# Fitting a minibinder to a Listeria IrrE-like protein

How does a binder cover greasy side chains while also satisfying an exposed strand edge and nearby charges? This site on the Listeria IrrE N-terminal-like domain-containing protein poses that problem to a 90-residue minibinder.

Target: MNILDVYQPSLSEKYLSDYLISKNILTPCDLGIENILVELNLFIVKGEFSMSLADHGGIVLAQGLSKDQSIEKIHHELVHIITHYGNQRLMNVATVNQQETNANRNLMYISIPYHMLNFIDFSSDYIEQDLLELFPTTTSNIIRNRMLSIRNYLLQSSSLSELRYG

Starting design: DDVSDFFFRPTEDLTSIEKTLVSPNTVQIDFIYKGKSYRVIISWDNFEKFHRFVRKKYPGDKNFNYPIVKTLFEGDFDFSDFGITMKQLN

Every structure and binding outcome here is a model's prediction, with nothing measured. Each candidate alters the working design, the best binder so far.

## K19R/I68F

Problem: What follows from K19R in the binder's first strand and I68F in its second helix?

Solution: The modelled interaction gets weaker, so the starting design stays. Binder R19 keeps lysine's packing against target V45 and backbone hydrogen bond with target K46, while position 68 makes no steady contact. Elsewhere, binder R9 loses its salt bridge to target E34, which may contribute.

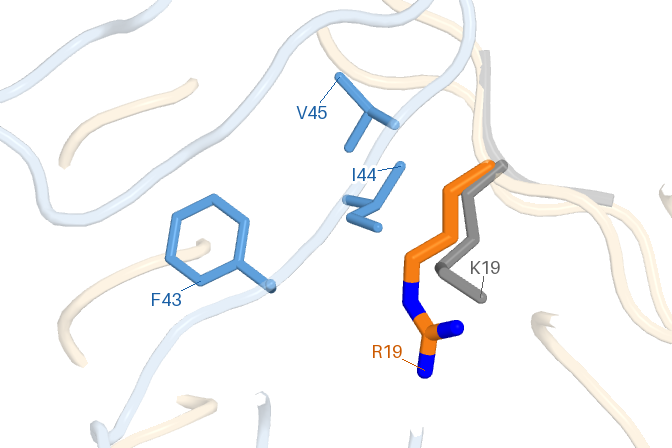
K19R beside target F43, I44 and V45, with the old side chain gray, the new orange and the target residues blue. Dashes in these pictures mark polar contacts in a single prediction; a bond that most other predictions lack is treated as absent in the text.

## F7Y/E18D

Problem: What if F7Y adds a hydroxyl in a loop and E18D shortens an acid on the first strand?

Solution: Computed binding goes up, and both swaps carry forward. The binder's ring stays against target I44 and trades target I74 for L37, while the shorter acid still pairs with target K46. The ring may sit better, but neither swap is tested alone.

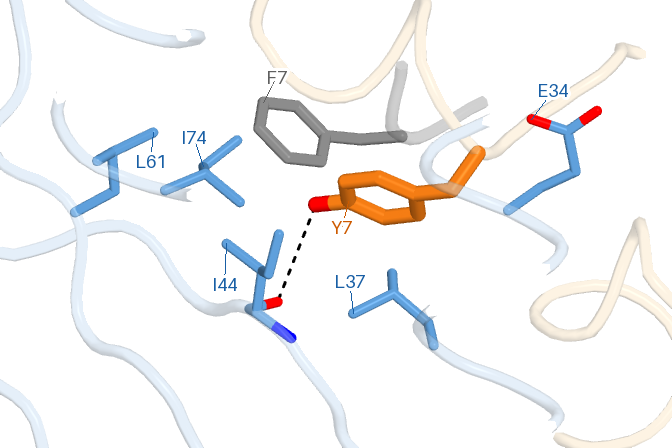
F7Y among target L37, I44 and I74.

## H51Y/K62I

Problem: How do H51Y in the first helix and K62I in a loop fare?

Solution: They underperform badly in silico and are dropped. In the working design, binder H51 hydrogen-bonds to target N41 and touches L42 and F43, while binder K62 hydrogen-bonds to target N35. The candidate cannot be placed reliably, so disruption of those polar contacts is only a possible cause.

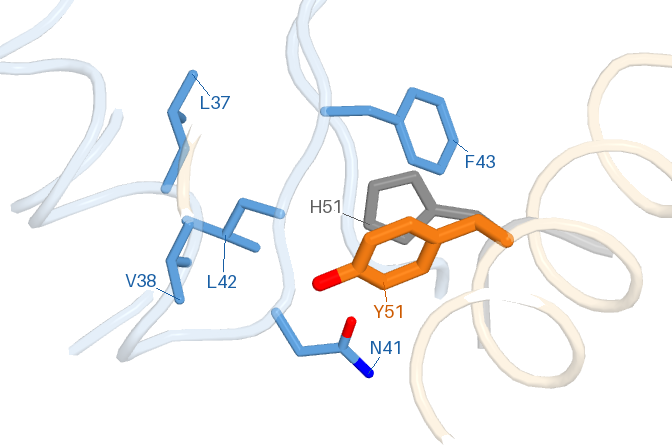
H51Y, overlaid on the earlier pose, near target N41, L42 and F43.

## R9L/R55I

Problem: What happens when R9L and R55I make a loop arginine and a helix arginine hydrophobic?

Solution: The pair is predicted to be deleterious and is set aside. Binder position 9 gives up its salt bridge with target E34, and position 55 shifts from target V38 to polar N41, plausibly a poorer partner for isoleucine.

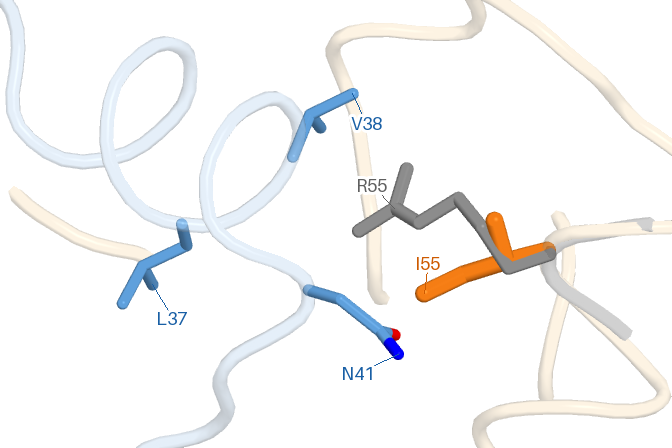
R55I near target L37, V38 and N41.

## E48K/K62Y

Problem: Suppose E48K reverses a helix charge while K62Y puts a ring in the loop?

Solution: Computed binding goes down, and the working design stands. Binder K48 still touches target F43 and H56 and adds a hydrogen bond to the backbone of target D55. Binder Y62 touches target N35 but loses lysine's hydrogen bond there and its packing on target E34 and V38, perhaps outweighing that gain.

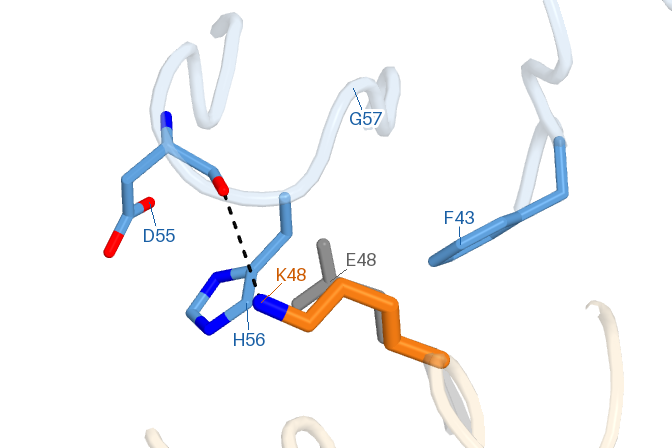
E48K beside target F43, D55 and H56.

## E48L/R52H

Problem: What do E48L and R52H, a helical turn apart, do together?

Solution: By the model, this candidate is far less likely to bind, and it is discarded. Beforehand, binder E48 rests on target F43 and H56, and binder R52 only grazes target N41. With no dependable structure afterward, the cause is unclear.

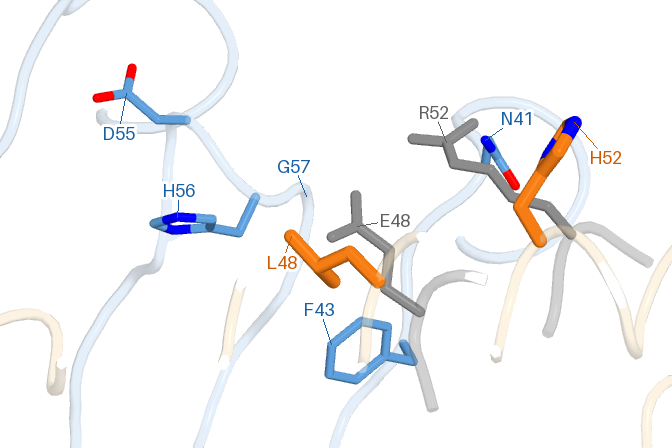
E48L/R52H near target N41, F43 and H56.

## D18E/F64P

Problem: What comes of restoring glutamate with D18E and stiffening a loop with F64P?

Solution: The modelled interaction gets stronger, giving a new working design. Binder F64, engaged in the starting design, has no steady contact by this stage, whereas P64 lies against target E34, L37 and V38. Proline may hold the loop against that helix. Binder position 18 goes from a salt bridge to a light touch on target K46.

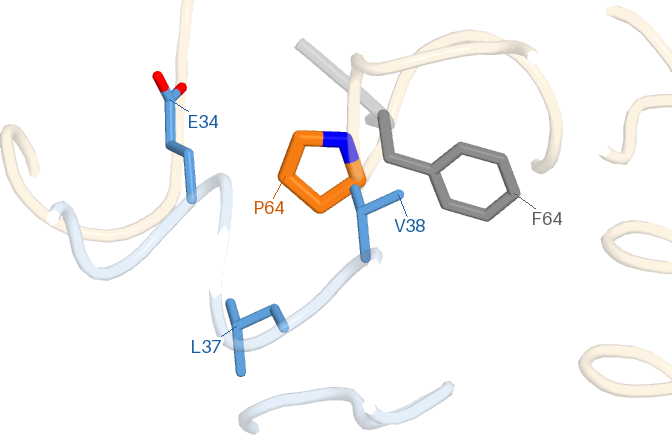
F64P beside target E34, L37 and V38.

## Y7F/W44Q

Problem: How does the binder respond to Y7F in the loop and W44Q in the first helix?

Solution: Computed binding falls sharply, and neither swap is kept. Binder Y7 had touched target I33 and I44, and binder W44 had covered target F43, V45, L53, G58 and V60. No trustworthy pose emerges, but polar glutamine probably suits that greasy patch poorly.

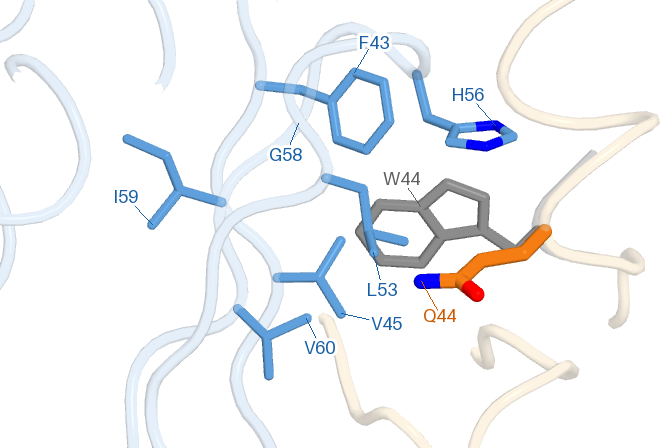
W44Q, overlaid on the earlier pose, among target F43, V45, L53 and V60.

## F6L/W44L

Problem: What if F6L and W44L replace loop and helix aromatics with leucine?

Solution: This candidate outperforms the working design in silico and replaces it. Binder L6 keeps target K67 and I71 but releases I33 and T137. Binder L44 keeps target F43 and L53, leaves the rest of tryptophan's patch and reaches H56. Target H56 now hydrogen-bonds to binder D45 instead of E48. Fit seems to matter more than bulk.

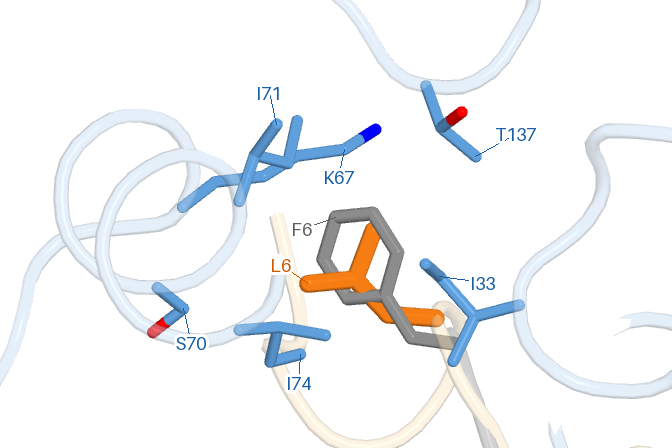
F6L among target I33, K67, I71 and T137.

## V3F/E18D/P64Q

Problem: Where do the loop swaps V3F and P64Q lead when joined by E18D?

Solution: The set is predicted to be roughly neutral, so the working design stays. Binder position 3 remains marginal, D18 merely brushes target K46, and binder Q64 retains only target L37 from proline's contacts. The thinner contacts do not explain the unchanged outcome.

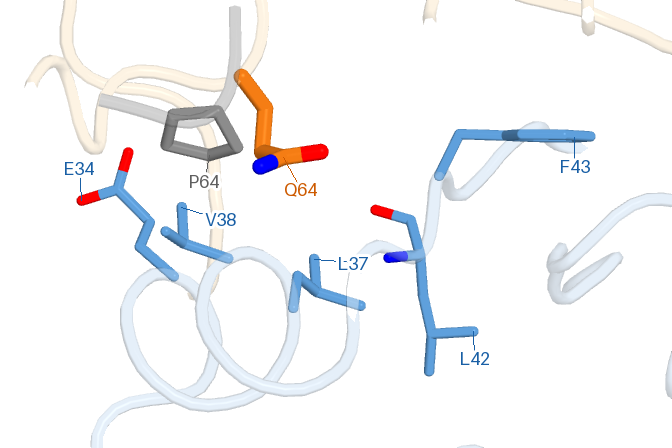
P64Q near target E34, L37 and V38.

## D1R/E18F

Problem: What is the effect of D1R at the chain's tip with E18F on the strand?

Solution: The modelled interaction weakens, and both are left behind. Binder position 1 has no steady contact either way. Phenylalanine cannot form the salt bridge that binder E18 now makes with target K46, the likelier cost.

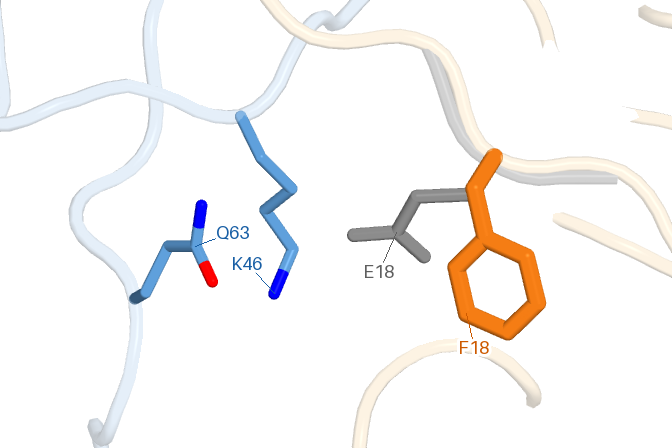
E18F beside target K46 and Q63.

## L21A/P64A

Problem: What happens when L21A and P64A put alanine in the strand and the loop?

Solution: The pair is predicted to be strongly deleterious and is dropped. Binder L21 had shared a backbone hydrogen bond with target K46, and binder P64 had met target E34, L37 and V38. The new placement is uncertain. Alanine can make the same backbone bond, so lost support for the strand or loop is one possibility.

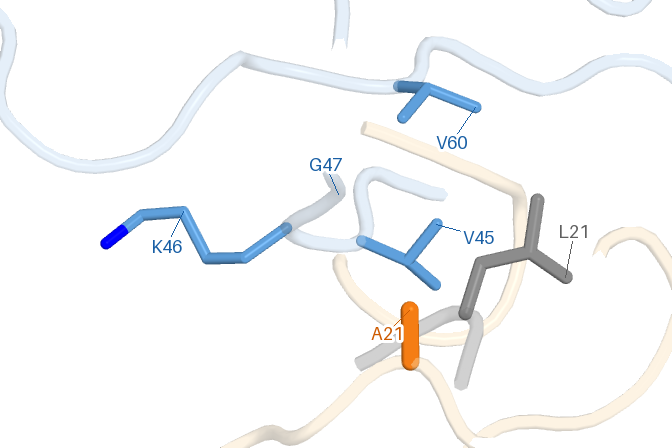
L21A, overlaid on the earlier pose, near target V45, K46 and V60.

## F8G/E48A/R52P

Problem: How does F8G in the loop combine with E48A and R52P in the first helix?

Solution: The model finds this candidate more likely to bind, and it becomes the working design. Where binder F8 skimmed target E34, G8 makes a backbone hydrogen bond to it, perhaps helped by glycine's flexibility. Binder A48 still touches target H56, and binder P52 has no steady contact. Binder K62 also regains its hydrogen bond to target N35. No single swap can take the credit.

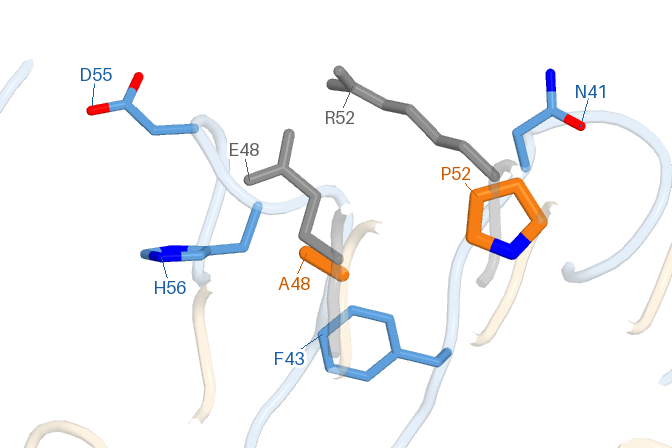
E48A/R52P near target N41, F43 and H56.

## L44M/K62I

Problem: What do L44M in the helix and K62I in the loop yield?

Solution: The modelled interaction gets much weaker, leaving the working design in place. Binder M44 meets the same target residues as leucine, but I62 loses the hydrogen bond to target N35 and only grazes target E34 and V38. That points toward position 62 without clearing methionine.

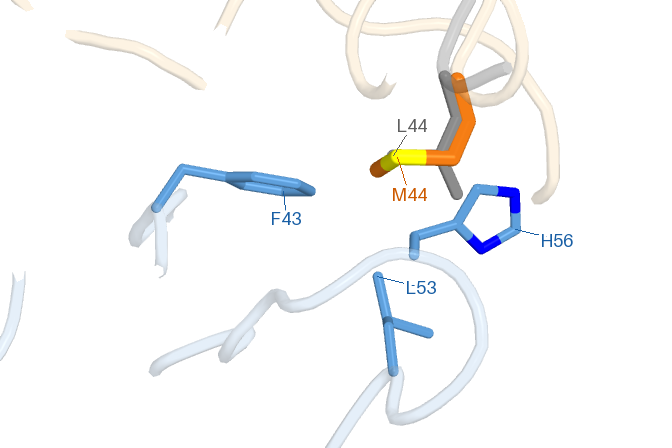
L44M among target F43, L53 and H56.

## K19V/L44S

Problem: What about K19V in the strand with L44S in the helix?

Solution: The candidate underperforms greatly in silico and is not adopted. Binder K19 had lain against target V45, and binder L44 against target F43, L53 and H56. The model settles on no clear arrangement, though serine is plausibly too small and polar for leucine's patch.

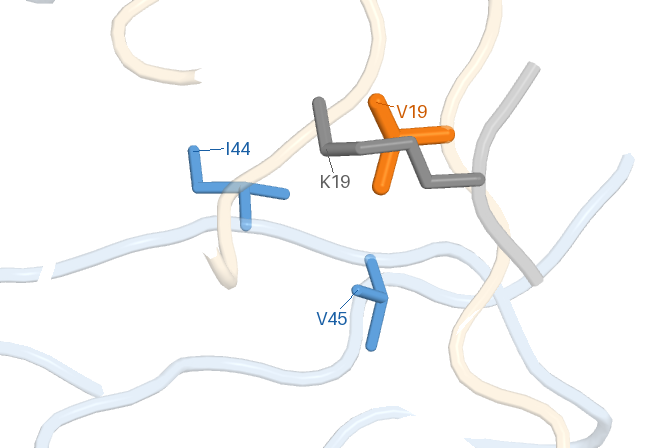
K19V, overlaid on the earlier pose, beside target I44 and V45.

## The resulting design

The best design carries F6L/F7Y/F8G/W44L/E48A/R52P/F64P, and its computed binding is far above that of the start.

Final sequence: DDVSDLYGRPTEDLTSIEKTLVSPNTVQIDFIYKGKSYRVIISLDNFAKFHPFVRKKYPGDKNPNYPIVKTLFEGDFDFSDFGITMKQLN

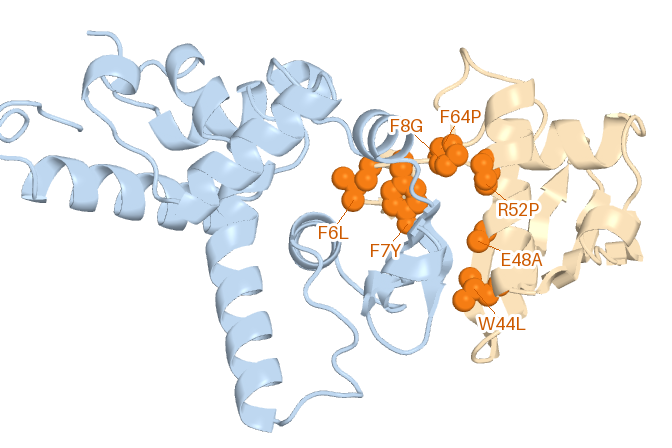
The final complex, with the target pale blue, the binder pale orange and side chains that differ from the start as orange spheres.

What does this target want? The predictions favor a binder strand whose K19 and L21 pair by backbone with target K46, with an acid of either length at binder position 18. They favor hydrophobic cover for target F43 and L53, supplied by binder L44, with F47 and H51 also on target F43. Binder D45 and a small A48 meet target H56.

In the binder's loops, they favor L6 against target K67 and I71, Y7 against target I33 and I44, a flexible G8 and a rigid P64 at target E34, and a long, polar K62 reaching target N35 and V38.

They disfavor polar residues at binder position 44, isoleucine or tyrosine at 62, phenylalanine at 18, and paired alanines at 21 and 64. Because the swaps come in combinations, each preference remains an inference.